Client: The target is UDP-4-amino-4,6-dideoxy-N-acetyl-beta-L-altrosamine N-acetyltransferase from Methanohalophilus.

Target sequence: MEILGILKSNIKLDDFELINYLNLSTTEKEMVRTWRNLEDVRKWMYNDHIISKEEHSTFLDKLHIDCSNFYWLVRHIENGYLGVLSINKVDLKNKHAYFGTYANPESKILGKGYLLDKLAIKLAFNEINLHSLKLEVIEKNKGVIFLHKKVGFEIEGKLKEYVLKKGQWENVVVMGILNRK

Starting nanobody, numbered sequentially along the chain: QVQLQESGGGLVQAGGSLRLSCAASGGTSSIADMAWFRQAPGKAREFAAGIEVQFGFRDYEDSVKGRFTISRDNAKNTMYLQMNSLKPEDTAVYYCAASTNTFLLWFSNEKDYDYWGKGTQVTVSS

Backbone model:
């Protein structure tokens, strides 16, 4: 089966459903936009801009032809929506990608970030057989760096003064994990 | 505190199926992860399959992937291993294991499990 076809589809992983952004319902589209716009999520994103309904709709439309960036709404069959998972800058020749996540801020489930990381790894290594998976995180987000380390990611570098947020230059840490099989 | 009891082992012809059960009792509300390990004659004990109790995240050793299915009935505190398309190489004592109070990063590290059953023999004849 073609890897690109998998990446543009809904994916079932154990008791989790990864609903591709191409297949979101109207309610789900508004839900993920709302989550992305919450201060606790937005402040850690490179783009701190509030995303309008029109901007979000345009973004979703462009995903139909995007061959490098893929997004899923993550739902557990008994515990509901957990968050969002993306696989970005996919390079199938060199078998690597970046990933991103953010948790459903309205869910009281503990460990959502940990679960999202493990799902990203399972998708990348088991479903599409990448060799490595990378992430970028603003350096001052110490909690998220700690979470990634616990999952098995290692720091691979620091991009000094890489993003400009609210007039301040922020360092970014690059972390990675290798497919041991 | 936690006690694990395996059942369902036995003798089966190659290509056949067996379903193993692991019933947990005692302080079971603290169990976070469960796994099956197996030990073939003369070999080290090796990971076969694992499951995270609350959310059902699962993983398998490559040699059993696609043939074995791990599951859990949370109401009965019982873990299952459905073993299909059995091969003589699957002959082993199968052990149930459980860890408490923390999510495991990976299921395959034997040292992360606090509680172990006594094992059940699976023998696959040609």

Consultant: Every structure and outcome here is a computed prediction, unconfirmed by experiment.

Client: The binder's F57, in CDR2, rests against target F16, K118 and L119. How would you characterise the impact of F57N on the bound state?

Consultant: It is predicted to be greatly destabilised, so the starting design remains the reference. No reliable pose emerges. A small, polar asparagine probably cannot replace the ring on this largely nonpolar patch.

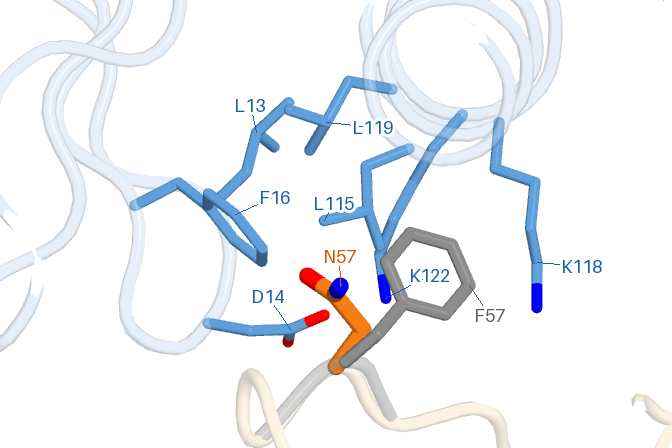
F57N laid onto the reference pose near target F16, K118 and L119, with the old side chain gray, the new one orange and target residues blue. Dashes in these pictures mark polar contacts in a single prediction; only those that persist from model to model count as bonds in the text.

Client: In CDR3, F103 lies against target Y114. Does F103L give the target a stronger partner?

Consultant: No, a roughly equivalent one in the model, so F103 stays. Leucine keeps the Y114 contact and also reaches target K150, suggesting that an aromatic ring is dispensable here.

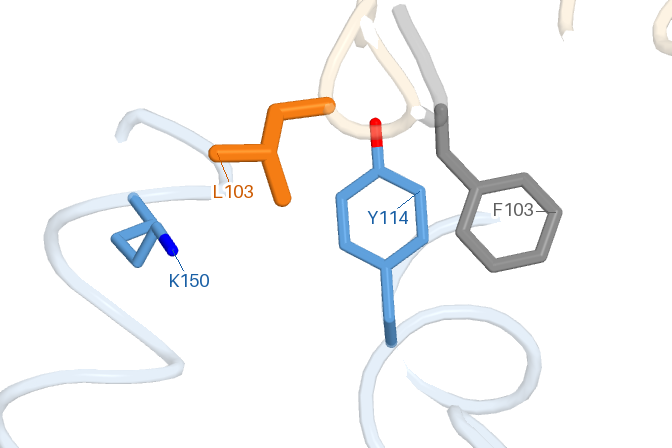
F103L with target Y114 and K150.

Client: Back to F57, against target F16, K118 and L119. Should F57Y go into affinity maturation?

Consultant: No; it is predicted to undermine binding severely, and the mutant has no dependable pose. Since the ring survives, the added hydroxyl may lack room or a polar partner.

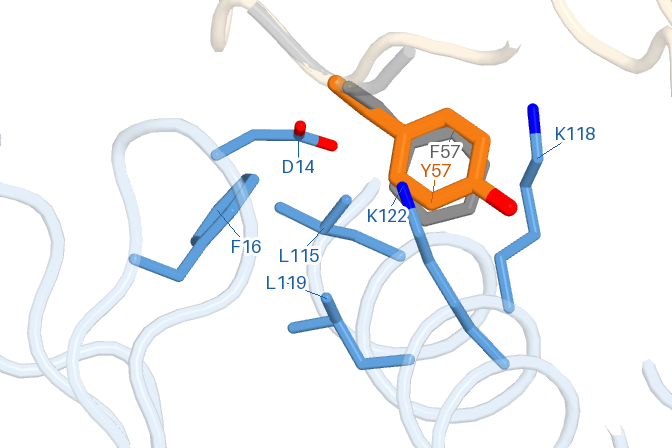
F57Y with target F16, K118 and L119.

Client: CDR2's R58 forms salt bridges with target D14 and D15, and backbone hydrogen bonds with D14 and K122. Any binding penalty from R58S?

Consultant: Yes, a large predicted penalty, with no convincing placement of the binder. Serine has neither the charge nor the reach to engage the two aspartates, which probably explains it.

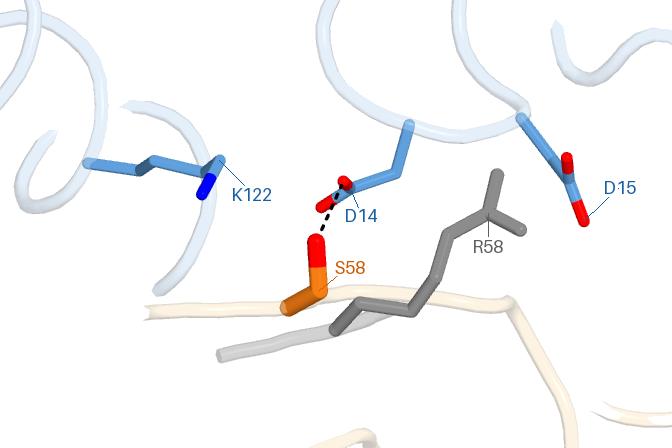
R58S with target D14, D15 and K122.

Client: CDR2's F55 sits among target F16, H76, I109 and L115, with a backbone hydrogen bond to H76. Is F55Y a downgrade from the reference?

Consultant: Yes, a predicted downgrade. Tyrosine keeps those contacts, touches target N79 and hydrogen-bonds to the backbone of target L110, but the binder's F57 loses target F16. Accommodating the hydroxyl may disturb the neighbouring ring.

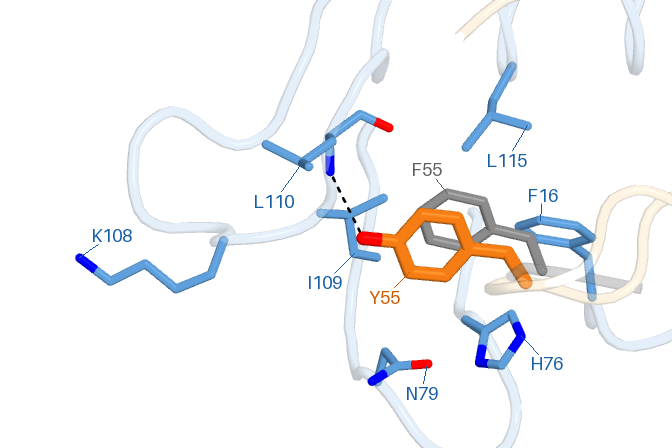
F55Y with target F16, H76, N79, I109, L110 and L115.

Client: The binder's N109, in CDR3, has no lasting contact with the target. Is N109D likely to strengthen binding?

Consultant: Yes, by prediction, and this mutant becomes the reference. The aspartate makes no lasting contact either, but the binder's F103 now meets target L115, and its W106 meets target R180. The effect may be indirect, through loop shape or overall charge.

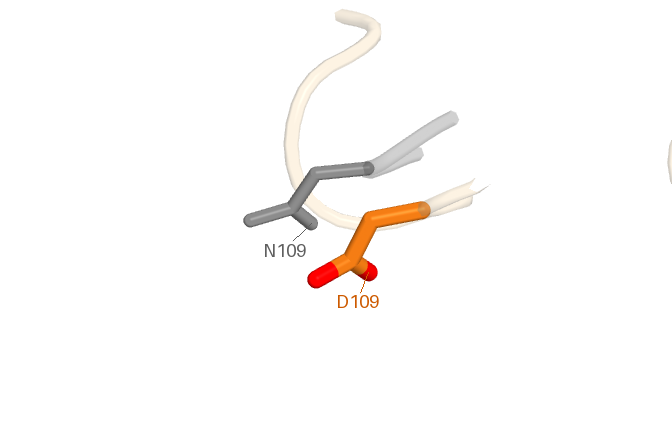
N109D, with no target residue close enough to draw.

Client: With W106 of CDR3 now against target R180, what does W106Y do to the bound state?

Consultant: The model has it destabilised. Tyrosine only grazes R180, and the binder's R58 loses its salt bridge to target D14. Tryptophan's broader ring probably offers the arginine a better surface.

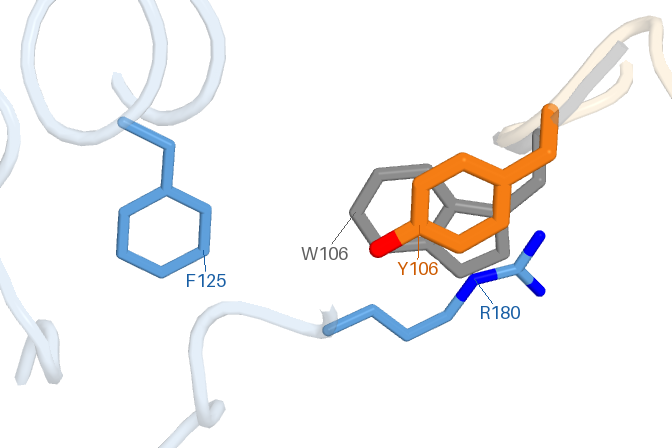
W106Y with target F125 and R180.

Client: CDR2's D59 only brushes target N126. Does D59N make a stronger partner?

Consultant: No, a weaker one is predicted. Asparagine brushes N126 just as lightly, while CDR3 trades contacts with target L115 and R180 for K150, K118 and I121. The binder's R58 also loses its salt bridge to target D14. The negative charge may help organise the interface, though local contacts don't show how.

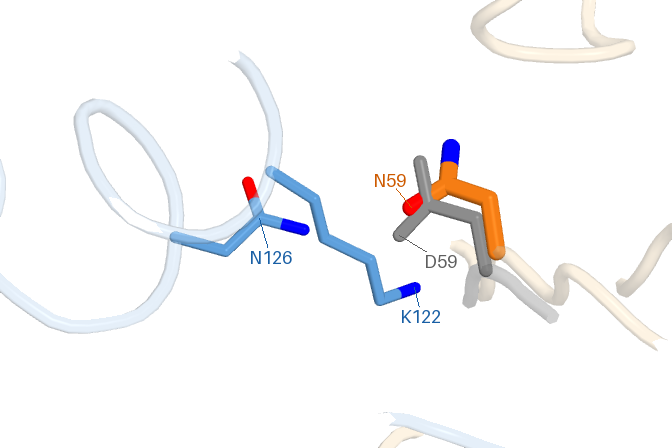
D59N with target K122 and N126.

Client: G56, also in CDR2, makes only glancing contact with target D14 and D15. Should G56H go into affinity maturation?

Consultant: No; predicted binding suffers badly. Histidine gains nothing with the aspartates, and the binder's W106 loses target R180. The loop may need glycine's small size or backbone freedom between its two phenylalanines.

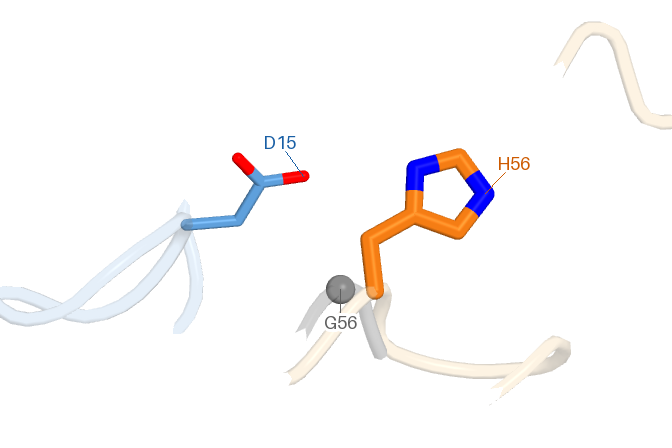
G56H beside target D15.

Client: CDR3's S108 hardly reaches target R180. Any binding penalty from S108D?

Consultant: None; it's a predicted bonus, and joins N109D in the reference. The aspartate forms a salt bridge with R180, which seems to outweigh the binder's F103 losing target L115.

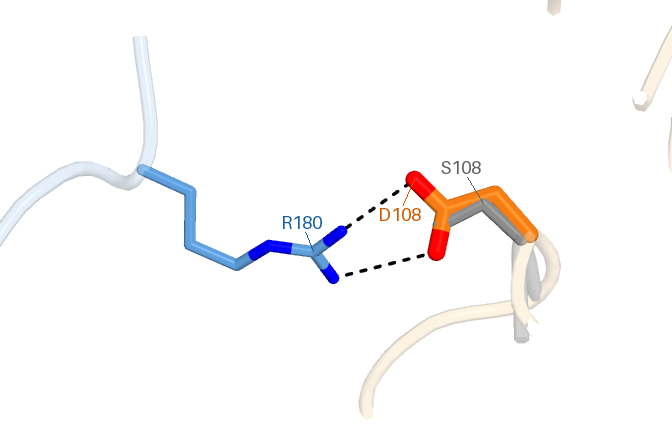
S108D with target R180.

Client: D108 now pairs with target R180. Should D108W be considered a downgrade?

Consultant: Yes, a steep one in the prediction, with no trustworthy pose. Tryptophan removes the charge pairing, and its bulk may be hard to accommodate.

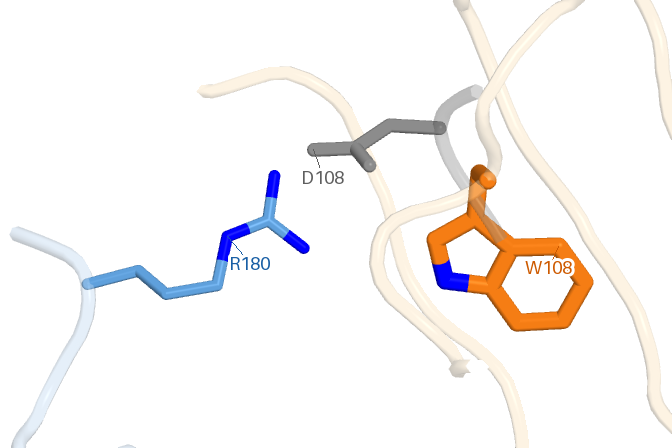
D108W laid onto the reference pose beside target R180.

Client: CDR1's D33 has no persistent target contact, and CDR2's E52 just skims target K118. Are D33N and E52G together likely to strengthen binding?

Consultant: Yes, the model favours them, and both enter the reference. Neither new residue holds a target contact, so the contacts don't explain the gain. Removing two nearby negative charges might ease the loops' arrangement, but neither mutation can be credited alone.

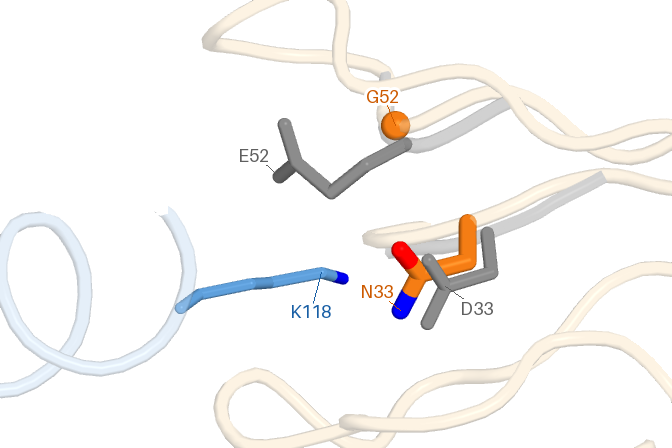
D33N and E52G with target K118.

Client: Returning to D108 and its salt bridge with target R180, how does D108Y affect the bound state?

Consultant: It is strongly destabilised in the model. Tyrosine finds no stable contact, and the binder's framework residue D62 loses its salt bridge to target K181. As with tryptophan, a bulky neutral ring seems a poor substitute for the acid.

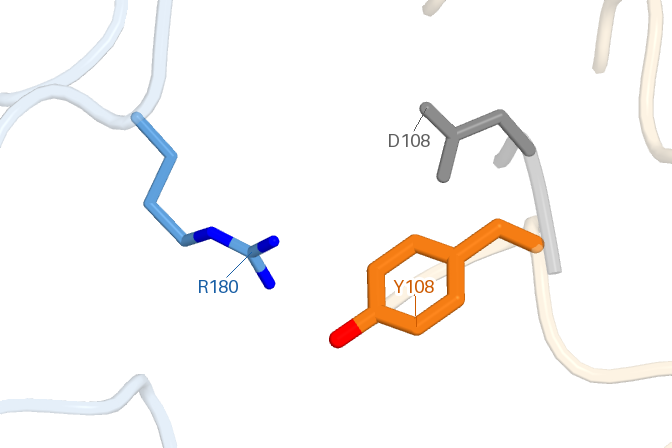
D108Y with target R180.

Client: Does D108S, putting the original serine in place of that acid beside target R180, give a stronger partner?

Consultant: No, a weaker one by prediction. Serine scarcely reaches R180. The loss is milder than with either aromatic, suggesting that losing the charge costs something and adding bulk costs more.

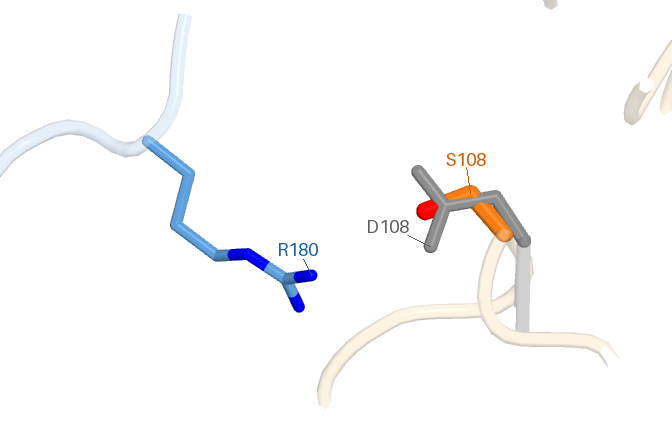
D108S with target R180.

Client: F55 still sits among target F16, H76, I109 and L115, while CDR3's L104 makes backbone hydrogen bonds with target Y114 and K118. Should F55Y with L104E go into affinity maturation?

Consultant: No; the pair is predicted to undermine binding heavily, and the pose shifts. Y55 reaches target N79 and the L110 backbone but loses F16 and L115, and E104 holds no steady contact. Target K150, I121 and K181 also lose their partners. F55Y is unfavourable alone on an earlier reference and glutamate may unsettle CDR3, but their shares here can't be separated.

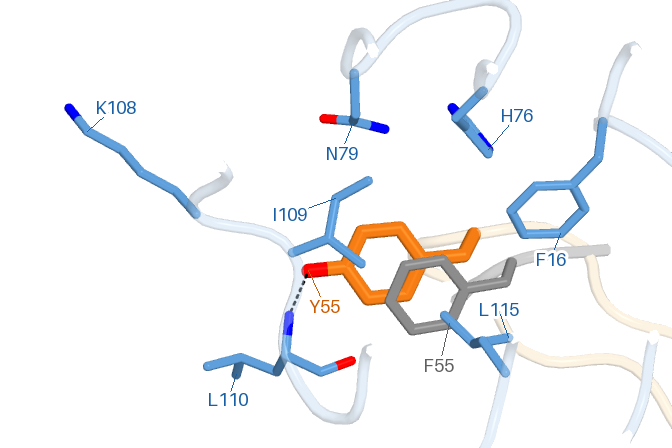
The F55Y mutation of the double mutant, with target F16, H76, N79, I109, L110 and L115.

Client: Any binding penalty from L104F alone, given L104's backbone hydrogen bonds with target Y114 and K118?

Consultant: Yes, a heavy predicted one. The bond to K118 survives, but the one to Y114 goes. Leucine may help position the loop's backbone in a way the larger ring cannot.

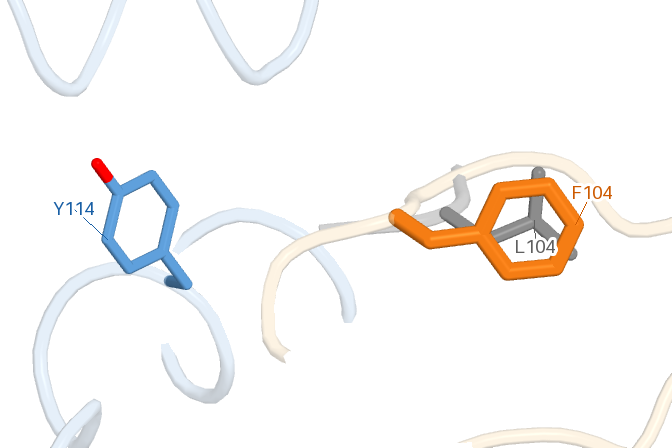
L104F with target Y114.

Client: R58 still has its salt bridges to target D14 and D15 and its backbone hydrogen bonds with D14 and K122. Is R58P a downgrade?

Consultant: Yes, a major predicted downgrade, with no credible pose. Like serine, proline removes the positive charge. It also lacks a backbone NH, which probably disrupts the hydrogen bonding.

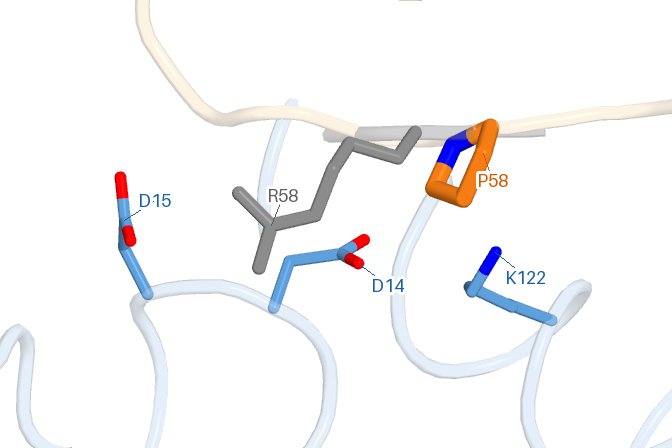
R58P with target D14, D15 and K122.

Client: Which design is best overall?

Consultant: The one carrying D33N, E52G, S108D and N109D. It is predicted to bind far better than the start, with a confidently modelled interface.

Its sequence: QVQLQESGGGLVQAGGSLRLSCAASGGTSSIANMAWFRQAPGKAREFAAGIGVQFGFRDYEDSVKGRFTISRDNAKNTMYLQMNSLKPEDTAVYYCAASTNTFLLWFDDEKDYDYWGKGTQVTVSS

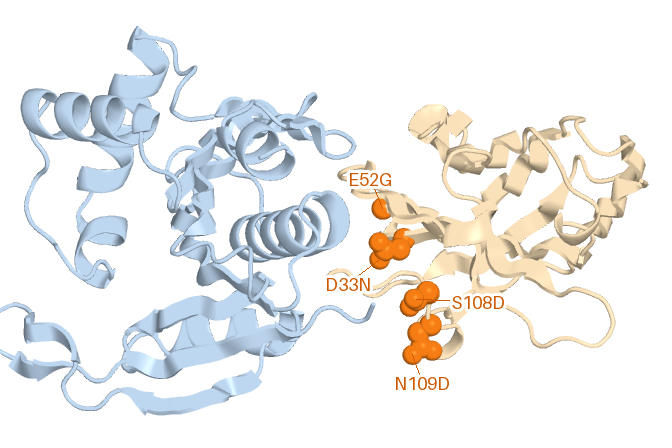
The final complex, with the target pale blue, the binder pale orange and side chains that differ from the start as orange spheres.

Client: What does this target want from a binder?

Consultant: The predictions favour a nonpolar core with matched charges around it. In CDR2, they favour phenylalanine at both 55 and 57, covering target F16, L115 and their neighbours, with glycine between them. R58 supplies a positive charge for target D14 and D15, and position 59 does better as aspartate than asparagine.

In CDR3, they favour leucine at 104, whose backbone bonds with target Y114 and K118, and tryptophan at 106 against target I121 and R180. Position 103 accepts phenylalanine or leucine. The binder's D108 supplies a negative charge for target R180. Its L105 contacts target I121 and V151, and its D62 pairs with target K181, though neither is tested by mutation. D109 and the N33/G52 pair appear to help without steady target contact.

The predictions argue against tyrosine at 55, 57 or 106, asparagine at 57, histidine at 56, a ring at 104 or 108, and removing the charge at 58 or 108.